Student: The target is a J domain-containing protein from the DPANN group, or possibly one domain of it. Its sequence is: MVTIREHEFKQVIIRDSYNRRALQYTNKIISNLRKFGLTEDDIDISIEKITFRKAQASVSWYMLEEHLFFSYNGAGKFVENLAMVAEVMEYFTDMLSENKITPEKFVELFAEDNDILDQRKKAREIMGVEENSTDFEEIHKNYKKLSIEHHPDMPKGNTELFKKINNAHKVLRKELNEA

The starting design is a 94-residue minibinder: SEEERIEYFRRRLERLLRRARRDADQLVRFAIFLARILRDQLRKILRNRDEDNREEGLRELRETARDDARFMIRALMKFIRKKARQFMQIVRDL

Modelled complex:
Amino acid sequence: MVTIREHEFKQVIIRDSYNRRALQYTNKIISNLRKFGLTEDDIDISIEKITFRKAQASVSWYMLEEHLFFSYNGAGKFVENLAMVAEVMEYFTDMLSENKITPEKFVELFAEDNDILDQRKKAREIMGVEENSTDFEEIHKNYKKLSIEHHPDMPKGNTELFKKINNAHKVLRKELNEA
Amino acid sequence: SEEERIEYFRRRLERLLRRARRDADQLVRFAIFLARILRDQLRKILRNRDEDNREEGLRELRETARDDARFMIRALMKFIRKKARQFMQIVRDL
């Protein structure tokens, strides 16, 4: 038994049918979140090509002007972690649907915390803009410049820095609601 | 050029309006979700044959409805403040 958000969940062991089960769990998460009127564009679920490999599973979604998030890495396989994400999401979405928790409590349980604020701050540092900048055209312009400069095929290329640049741009695009 | 600055401002404003429409639609859909929950709870309460249990259920439902309304008002205010802040930033950048 594993305690998550003050509720106990049974951690399952999965030994076969990894890809089929991963697809089933993904569809289950989407189905439960769609109860709130979300579309698939509002939902982002982690993808792992090798579903029996140890990897974190996560879901994030946007609703009510909030970025909501849950992740799990307590099991030895991605598919097992994804199964736990599906179970947690089912439990709490059912609790909200049955009026057993309030919308405020649901948002509180899954709201991204100070970590996302730090990610946004660090992303602006990487993009070379002011800490509170909302000028996405400047951000995108700097992203293009940095991506070319640090591309792995360039003399000063750096694969790790290139990945950080791409991730920083994604974080800010999501925050500022840019396509 | 001034023409380029005006076009940049216009594009940012158009993006803000598109996102405001999308976010407003999501608020409406969530309000409908909450209303559906209340409707389903009401149906369940009315099936109970015990009058005391029905009265207790109705009292709880009214409190939930009030809390849901307050929640949606707060969510709407957050939406308005966020879009107003984004608009003012566009104006300041002009």

What site does it face?

Tutor: Its two helices lie across a hydrophobic patch formed by target F36, L64, L96 and P103, with polar N99 and acidic E65, E104, D135 and E137 further out. Structures and binding effects alike come from a computer model rather than from measurement. Each round alters the template, meaning the best design so far.

Student: Pick the word for the Y8R+K83R variant's binding: stronger or weaker?

Tutor: Neither; it is predicted to be about equal, so the template stays. Binder Y8 hydrogen-bonds to target D135 and rests against E137, whereas R8 finds no steady partner. Binder K83 forms a salt bridge with target E65, which R83 only grazes. The contacts don't explain why these losses cost so little.

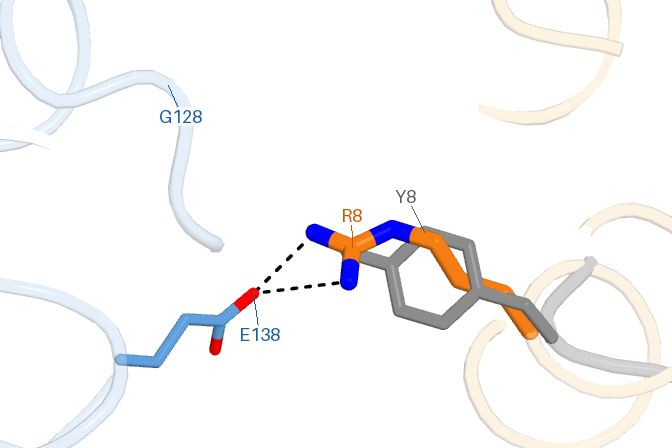
Y8R near target G128 and E138, with the old binder laid onto the new pose, the old side chain gray, the new one orange and target residues blue. Only one of the repeated predictions is pictured each time, with dashes for its possible hydrogen bonds; the text goes by what most predictions agree on, which may be fewer bonds.

Student: L27E would impair recognition of the target. True?

Tutor: True, predicted recognition is severely impaired, and the substitution is dropped. Binder L27 lightly touches target L64, and with E27 the binder cannot be placed reliably. A charge at the edge of a hydrophobic patch is probably costly, since it gives up water without gaining a partner.

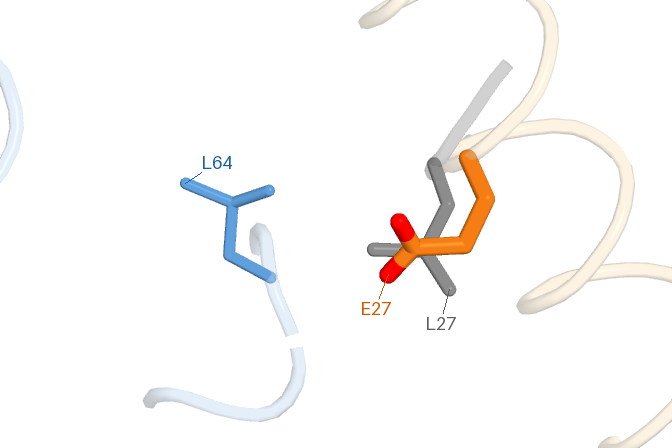
L27E beside target L64, with the variant laid onto the template's pose.

Student: Does R12I+I37P compromise recognition?

Tutor: Yes, modelled recognition is compromised, so neither is kept. Binder I12 loses the arginine's hydrogen bond to the target T134 backbone, and P37 only skims target S97 and N99, where I37 sits snugly. The pose shifts, breaking contacts with target D135, N177 and E178. Proline may distort the helix, but this round cannot separate the two substitutions.

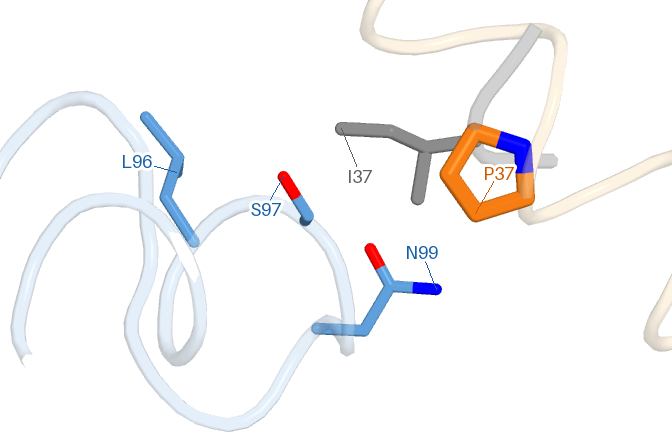
I37P beside target L96, S97 and N99.

Student: Does R36Q represent an improvement in binding?

Tutor: No; predicted binding is neither better nor worse, and binder R36 stays. That arginine merely brushes target K35, and glutamine makes no lasting contact, so the position appears peripheral.

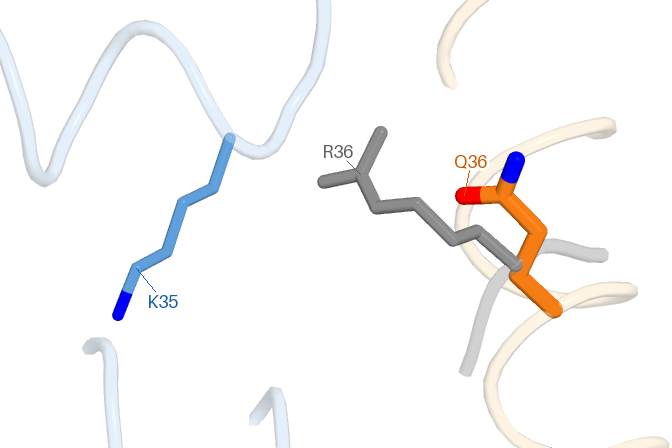
R36Q near target K35.

Student: Is Y8F+F30Y+F33Q worse at binding than the template?

Tutor: Yes, it is predicted to be far worse, and is discarded. In the template, binder F30 nestles among target F36, M63, L64, L96 and P103, while binder F33 covers target K35, F36, L96 and S97. The variant has no dependable pose. Adding polar groups to this greasy centre is a likely cause, though Y8F also removes the hydroxyl available to target D135.

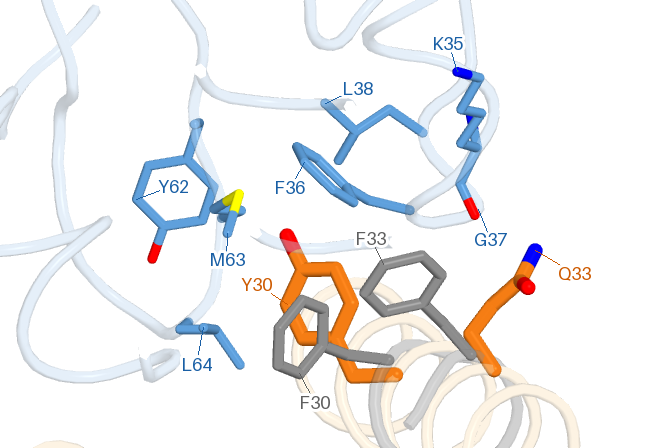
F30Y and F33Q near target K35, F36, M63 and L64, with the variant laid onto the template's pose.

Student: Would you keep F30Y+T64V+F71M or drop it?

Tutor: Drop it; computed binding suffers badly, and no convincing complex emerges. Binder T64 hardly reaches target N99, but binder F71 lies against target L64, P103 and E104, sharing the patch with F30. A buried hydroxyl at 30 or the loss of a flat ring at 71 could be responsible, and neither is tested alone.

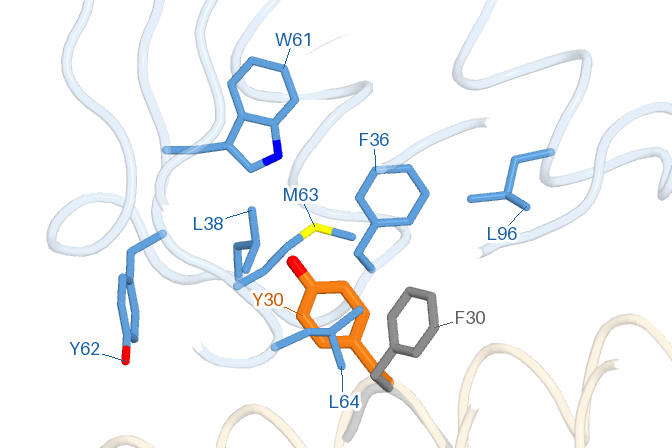
F30Y near target F36, M63, L64 and L96, with the variant laid onto the template's pose.

Student: Is binding stronger or weaker with R22E?

Tutor: Neither; the prediction is about equal, and the template stands. Binder R22 only grazes target N177, and E22 has no steady partner. Binder D23 gains a hydrogen bond to target Y62, without evident net benefit.

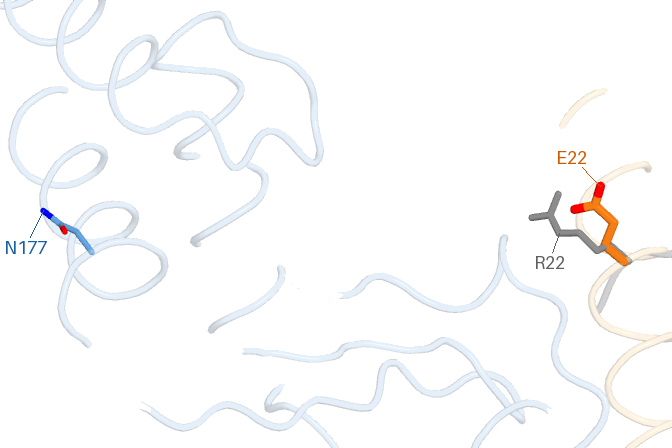
R22E near target N177.

Student: Suppose I say R19E+F33M would impair recognition. Is that true?

Tutor: True, and the predicted damage is large, so both are dropped. Binder R19 leans on target N177 and hydrogen-bonds to its backbone, while binder F33 covers part of the hydrophobic patch. The variant's placement is uncertain. Glutamate cannot donate that bond, and methionine lacks the ring's broad face, so either might contribute.

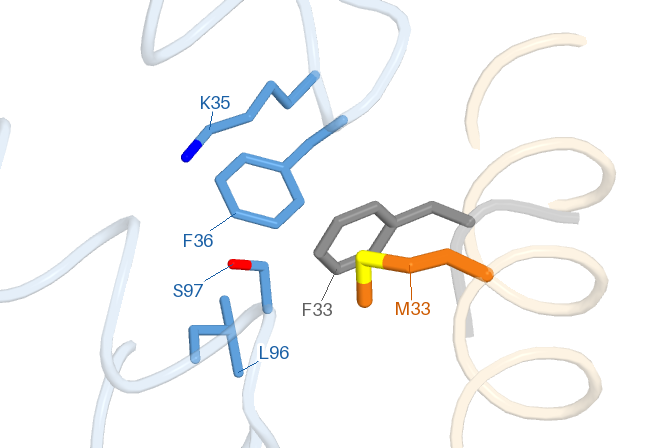
F33M beside target K35, F36, L96 and S97.

Student: Does I37P on its own compromise recognition?

Tutor: Yes, the model predicts it does, so binder I37 stays. Proline largely loses touch with target S97 and N99, and binder Q41 no longer rests on N99. New contacts elsewhere, with target D135 and V107, don't compensate. Proline lacks the backbone hydrogen that a helix uses, which plausibly unsettles this stretch.

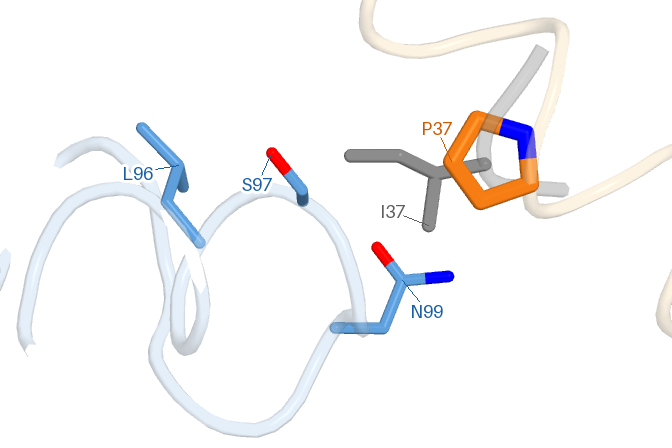
I37P near target L96, S97 and N99.

Student: Is T64S+K82R an improvement?

Tutor: Yes, a predicted improvement, and it becomes the template. Binder S64 hydrogen-bonds to target N99, which threonine scarcely reaches. Binder R82 keeps the salt bridge to target E65 and adds a bond to its backbone, as arginine's several donors allow. Elsewhere, binder F71 gains target V107, while Y8 loses its bond to target D135. Either substitution, or both, may supply the gain.

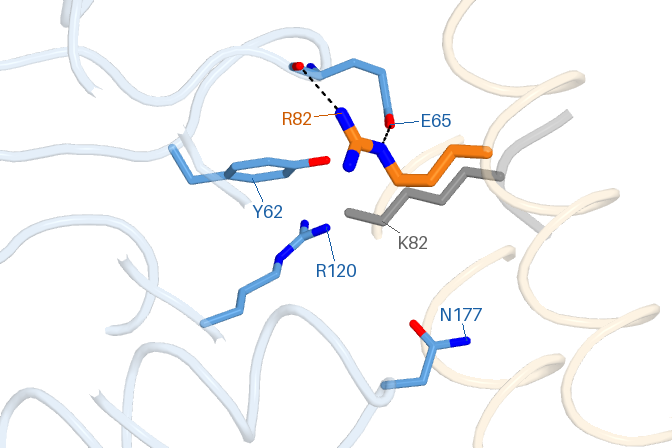
K82R among target Y62, E65, R120 and N177.

Student: Does D23N+R29Q+F71Q bind worse than this new template?

Tutor: Yes, far worse in the prediction, with no trustworthy pose, so it is discarded. D23N should relieve repulsion from target E65. However, binder R29 bonds to the target G37 backbone, and F71 spans target L64, P103, E104 and V107. Putting polar glutamine on that largely nonpolar surface is a reasonable suspect, though the blame cannot be divided.

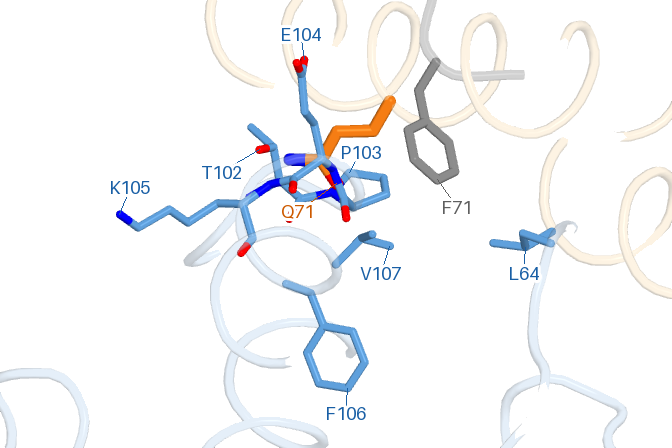
F71Q near target L64, P103, E104 and V107, with the variant laid onto the template's pose.

Student: Keep D68H or drop it?

Tutor: Keep it; modelled binding improves, and it joins the template. Binder D68 rests against target P103, and histidine preserves that contact while adding a hydrogen bond to target N99. That bond, or removing a charge beside the hydrophobic patch, may explain the gain. It comes even though binder F30 stops pressing on target M63, and binder Q41 on target N99.

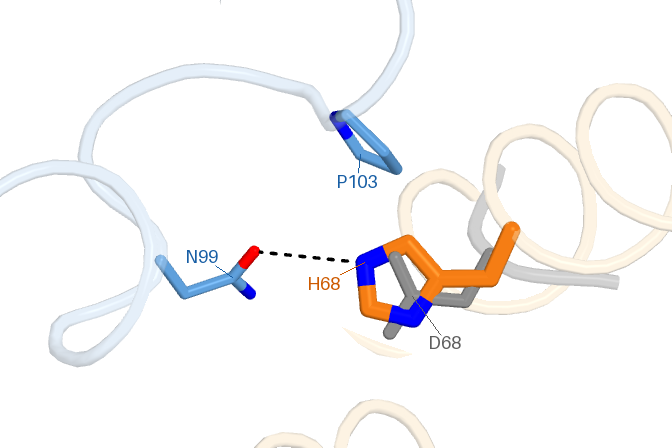
D68H beside target N99 and P103.

Student: Which word fits binding with L27T+F33L: stronger or weaker?

Tutor: Much weaker, by prediction, so neither is kept. Binder T27 still meets target L64, as leucine does, but L33 reaches only target F36, losing the ring's contacts with L96 and S97. That shrunken coverage may be the cause, though the more polar threonine could contribute.

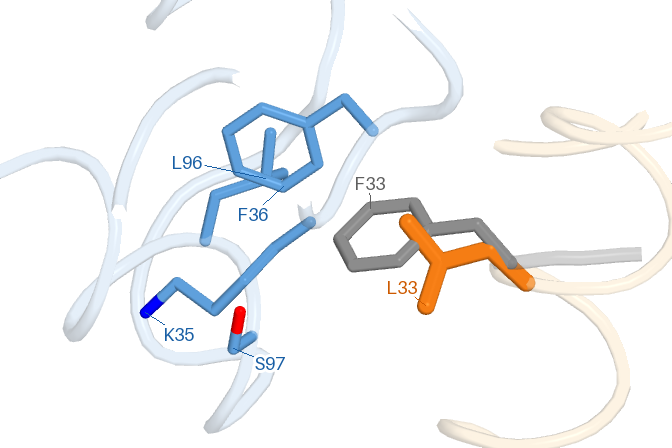
F33L beside target K35, F36, L96 and S97.

Student: R22Q would impair recognition. True?

Tutor: Not true; computed recognition stays steady, and R22 remains. In this template, binder R22 makes a salt bridge with target D42 and a hydrogen bond to N177. Glutamine keeps only the hydrogen bond, suggesting that the charge matters little.

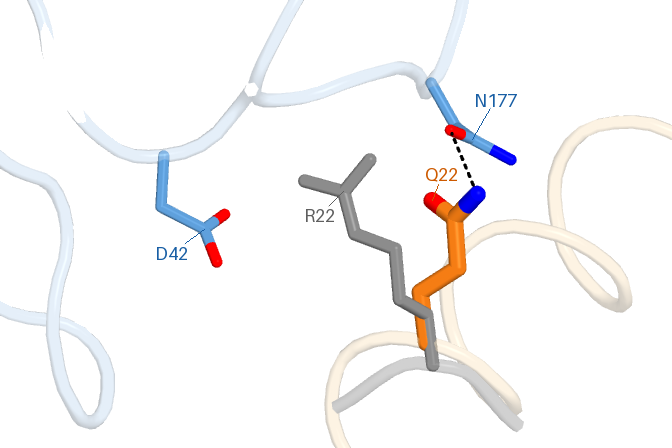
R22Q near target D42 and N177.

Student: Does Y8H+I37V+Q41S compromise recognition?

Tutor: No, predicted recognition improves, and all three enter the template. Binder H8 keeps tyrosine's contact with target E137 and adds hydrogen bonds to it and D135. Binder V37 still lies against target S97 and N99, while binder S41 gives up glutamine's bond to N99. The histidine bonds are an appealing explanation, but no variant isolates them.

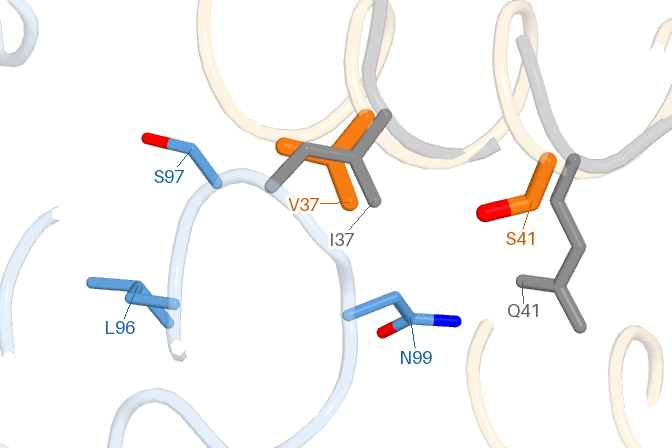
I37V and Q41S beside target L96, S97 and N99.

Student: Does F33M+V37I+R82F improve binding?

Tutor: No, it is a predicted regression, and is dropped. Binder M33 holds target F36 but loses K35, L96 and S97. Binder F82 forfeits arginine's salt bridge and backbone bond to target E65. Position 37 keeps its partners, so the other two substitutions seem likelier causes.

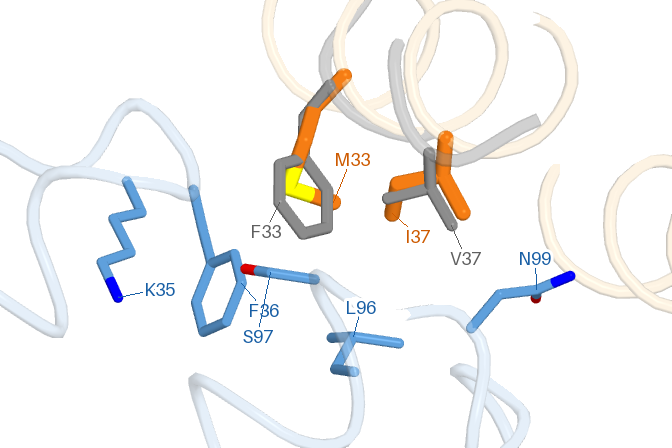
F33M and V37I near target K35, F36, L96, S97 and N99.

Student: Is D67G worse at binding than the template?

Tutor: No, it is modelled as equivalent, and binder D67 stays. Glycine loses aspartate's contact with target T102 and only brushes E104, so that contact appears dispensable.

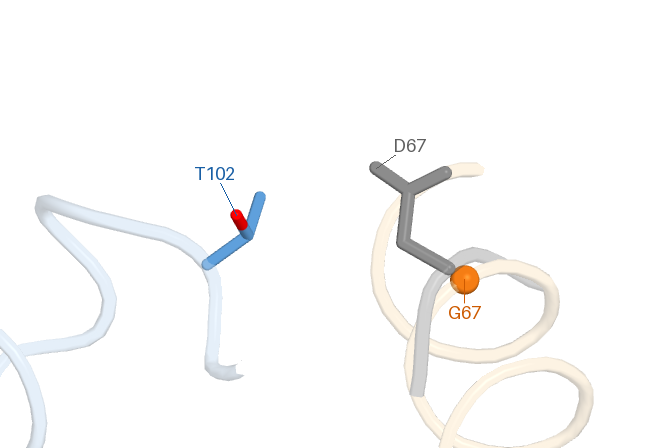
D67G near target T102.

Student: Would you keep L27I+Q86I or drop it?

Tutor: Either way; expected binding doesn't shift, so the template stands. Binder I27 meets target L64 as leucine does, and I86 settles against target T134, which glutamine hardly reaches. New salt bridges to target D42 and E178 may be offset by binder R82 losing its backbone bond to target E65.

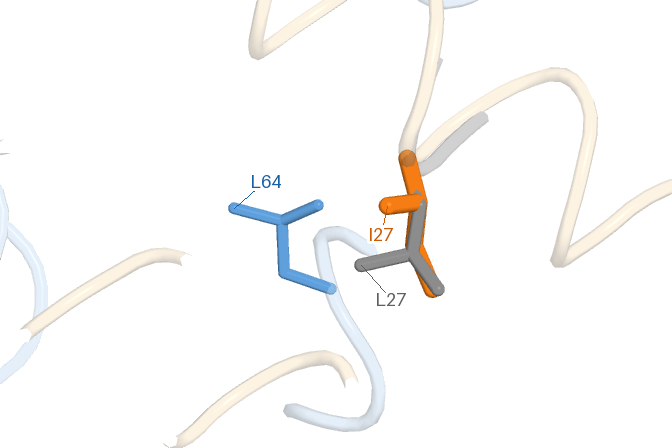
L27I beside target L64.

Student: Which design is best overall?

Tutor: The one carrying Y8H+I37V+Q41S+T64S+D68H+K82R, predicted to bind far better than the start, with a confidently modelled interface: SEEERIEHFRRRLERLLRRARRDADQLVRFAIFLARVLRDSLRKILRNRDEDNREEGLRELRESARDHARFMIRALMKFIRRKARQFMQIVRDL

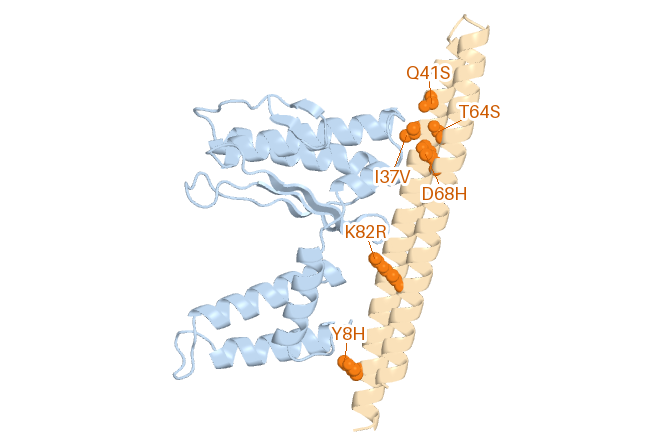
The whole final complex, with the target pale blue, the binder pale orange and side chains that differ from the start as orange spheres.

Student: What does this target want from a binder?

Tutor: The predictions favor a nonpolar centre, with binder F30, F33 and F71 covering target F36, L64, L96 and P103, supported by leucine or isoleucine at binder 27 and valine or isoleucine at 37. Around it, they favor side chains able to hydrogen-bond: binder S64 and H68 near target N99, and binder H8 at target D135 and E137. Positive residues, including binder R74, K78, R82 and K83, meet target E65, E66 and E104. Among the gains, only D68H is shown alone. Avoid glutamate at 27 and proline at 37, and be wary of replacing the central phenylalanines, since every combination that does so is predicted to bind worse.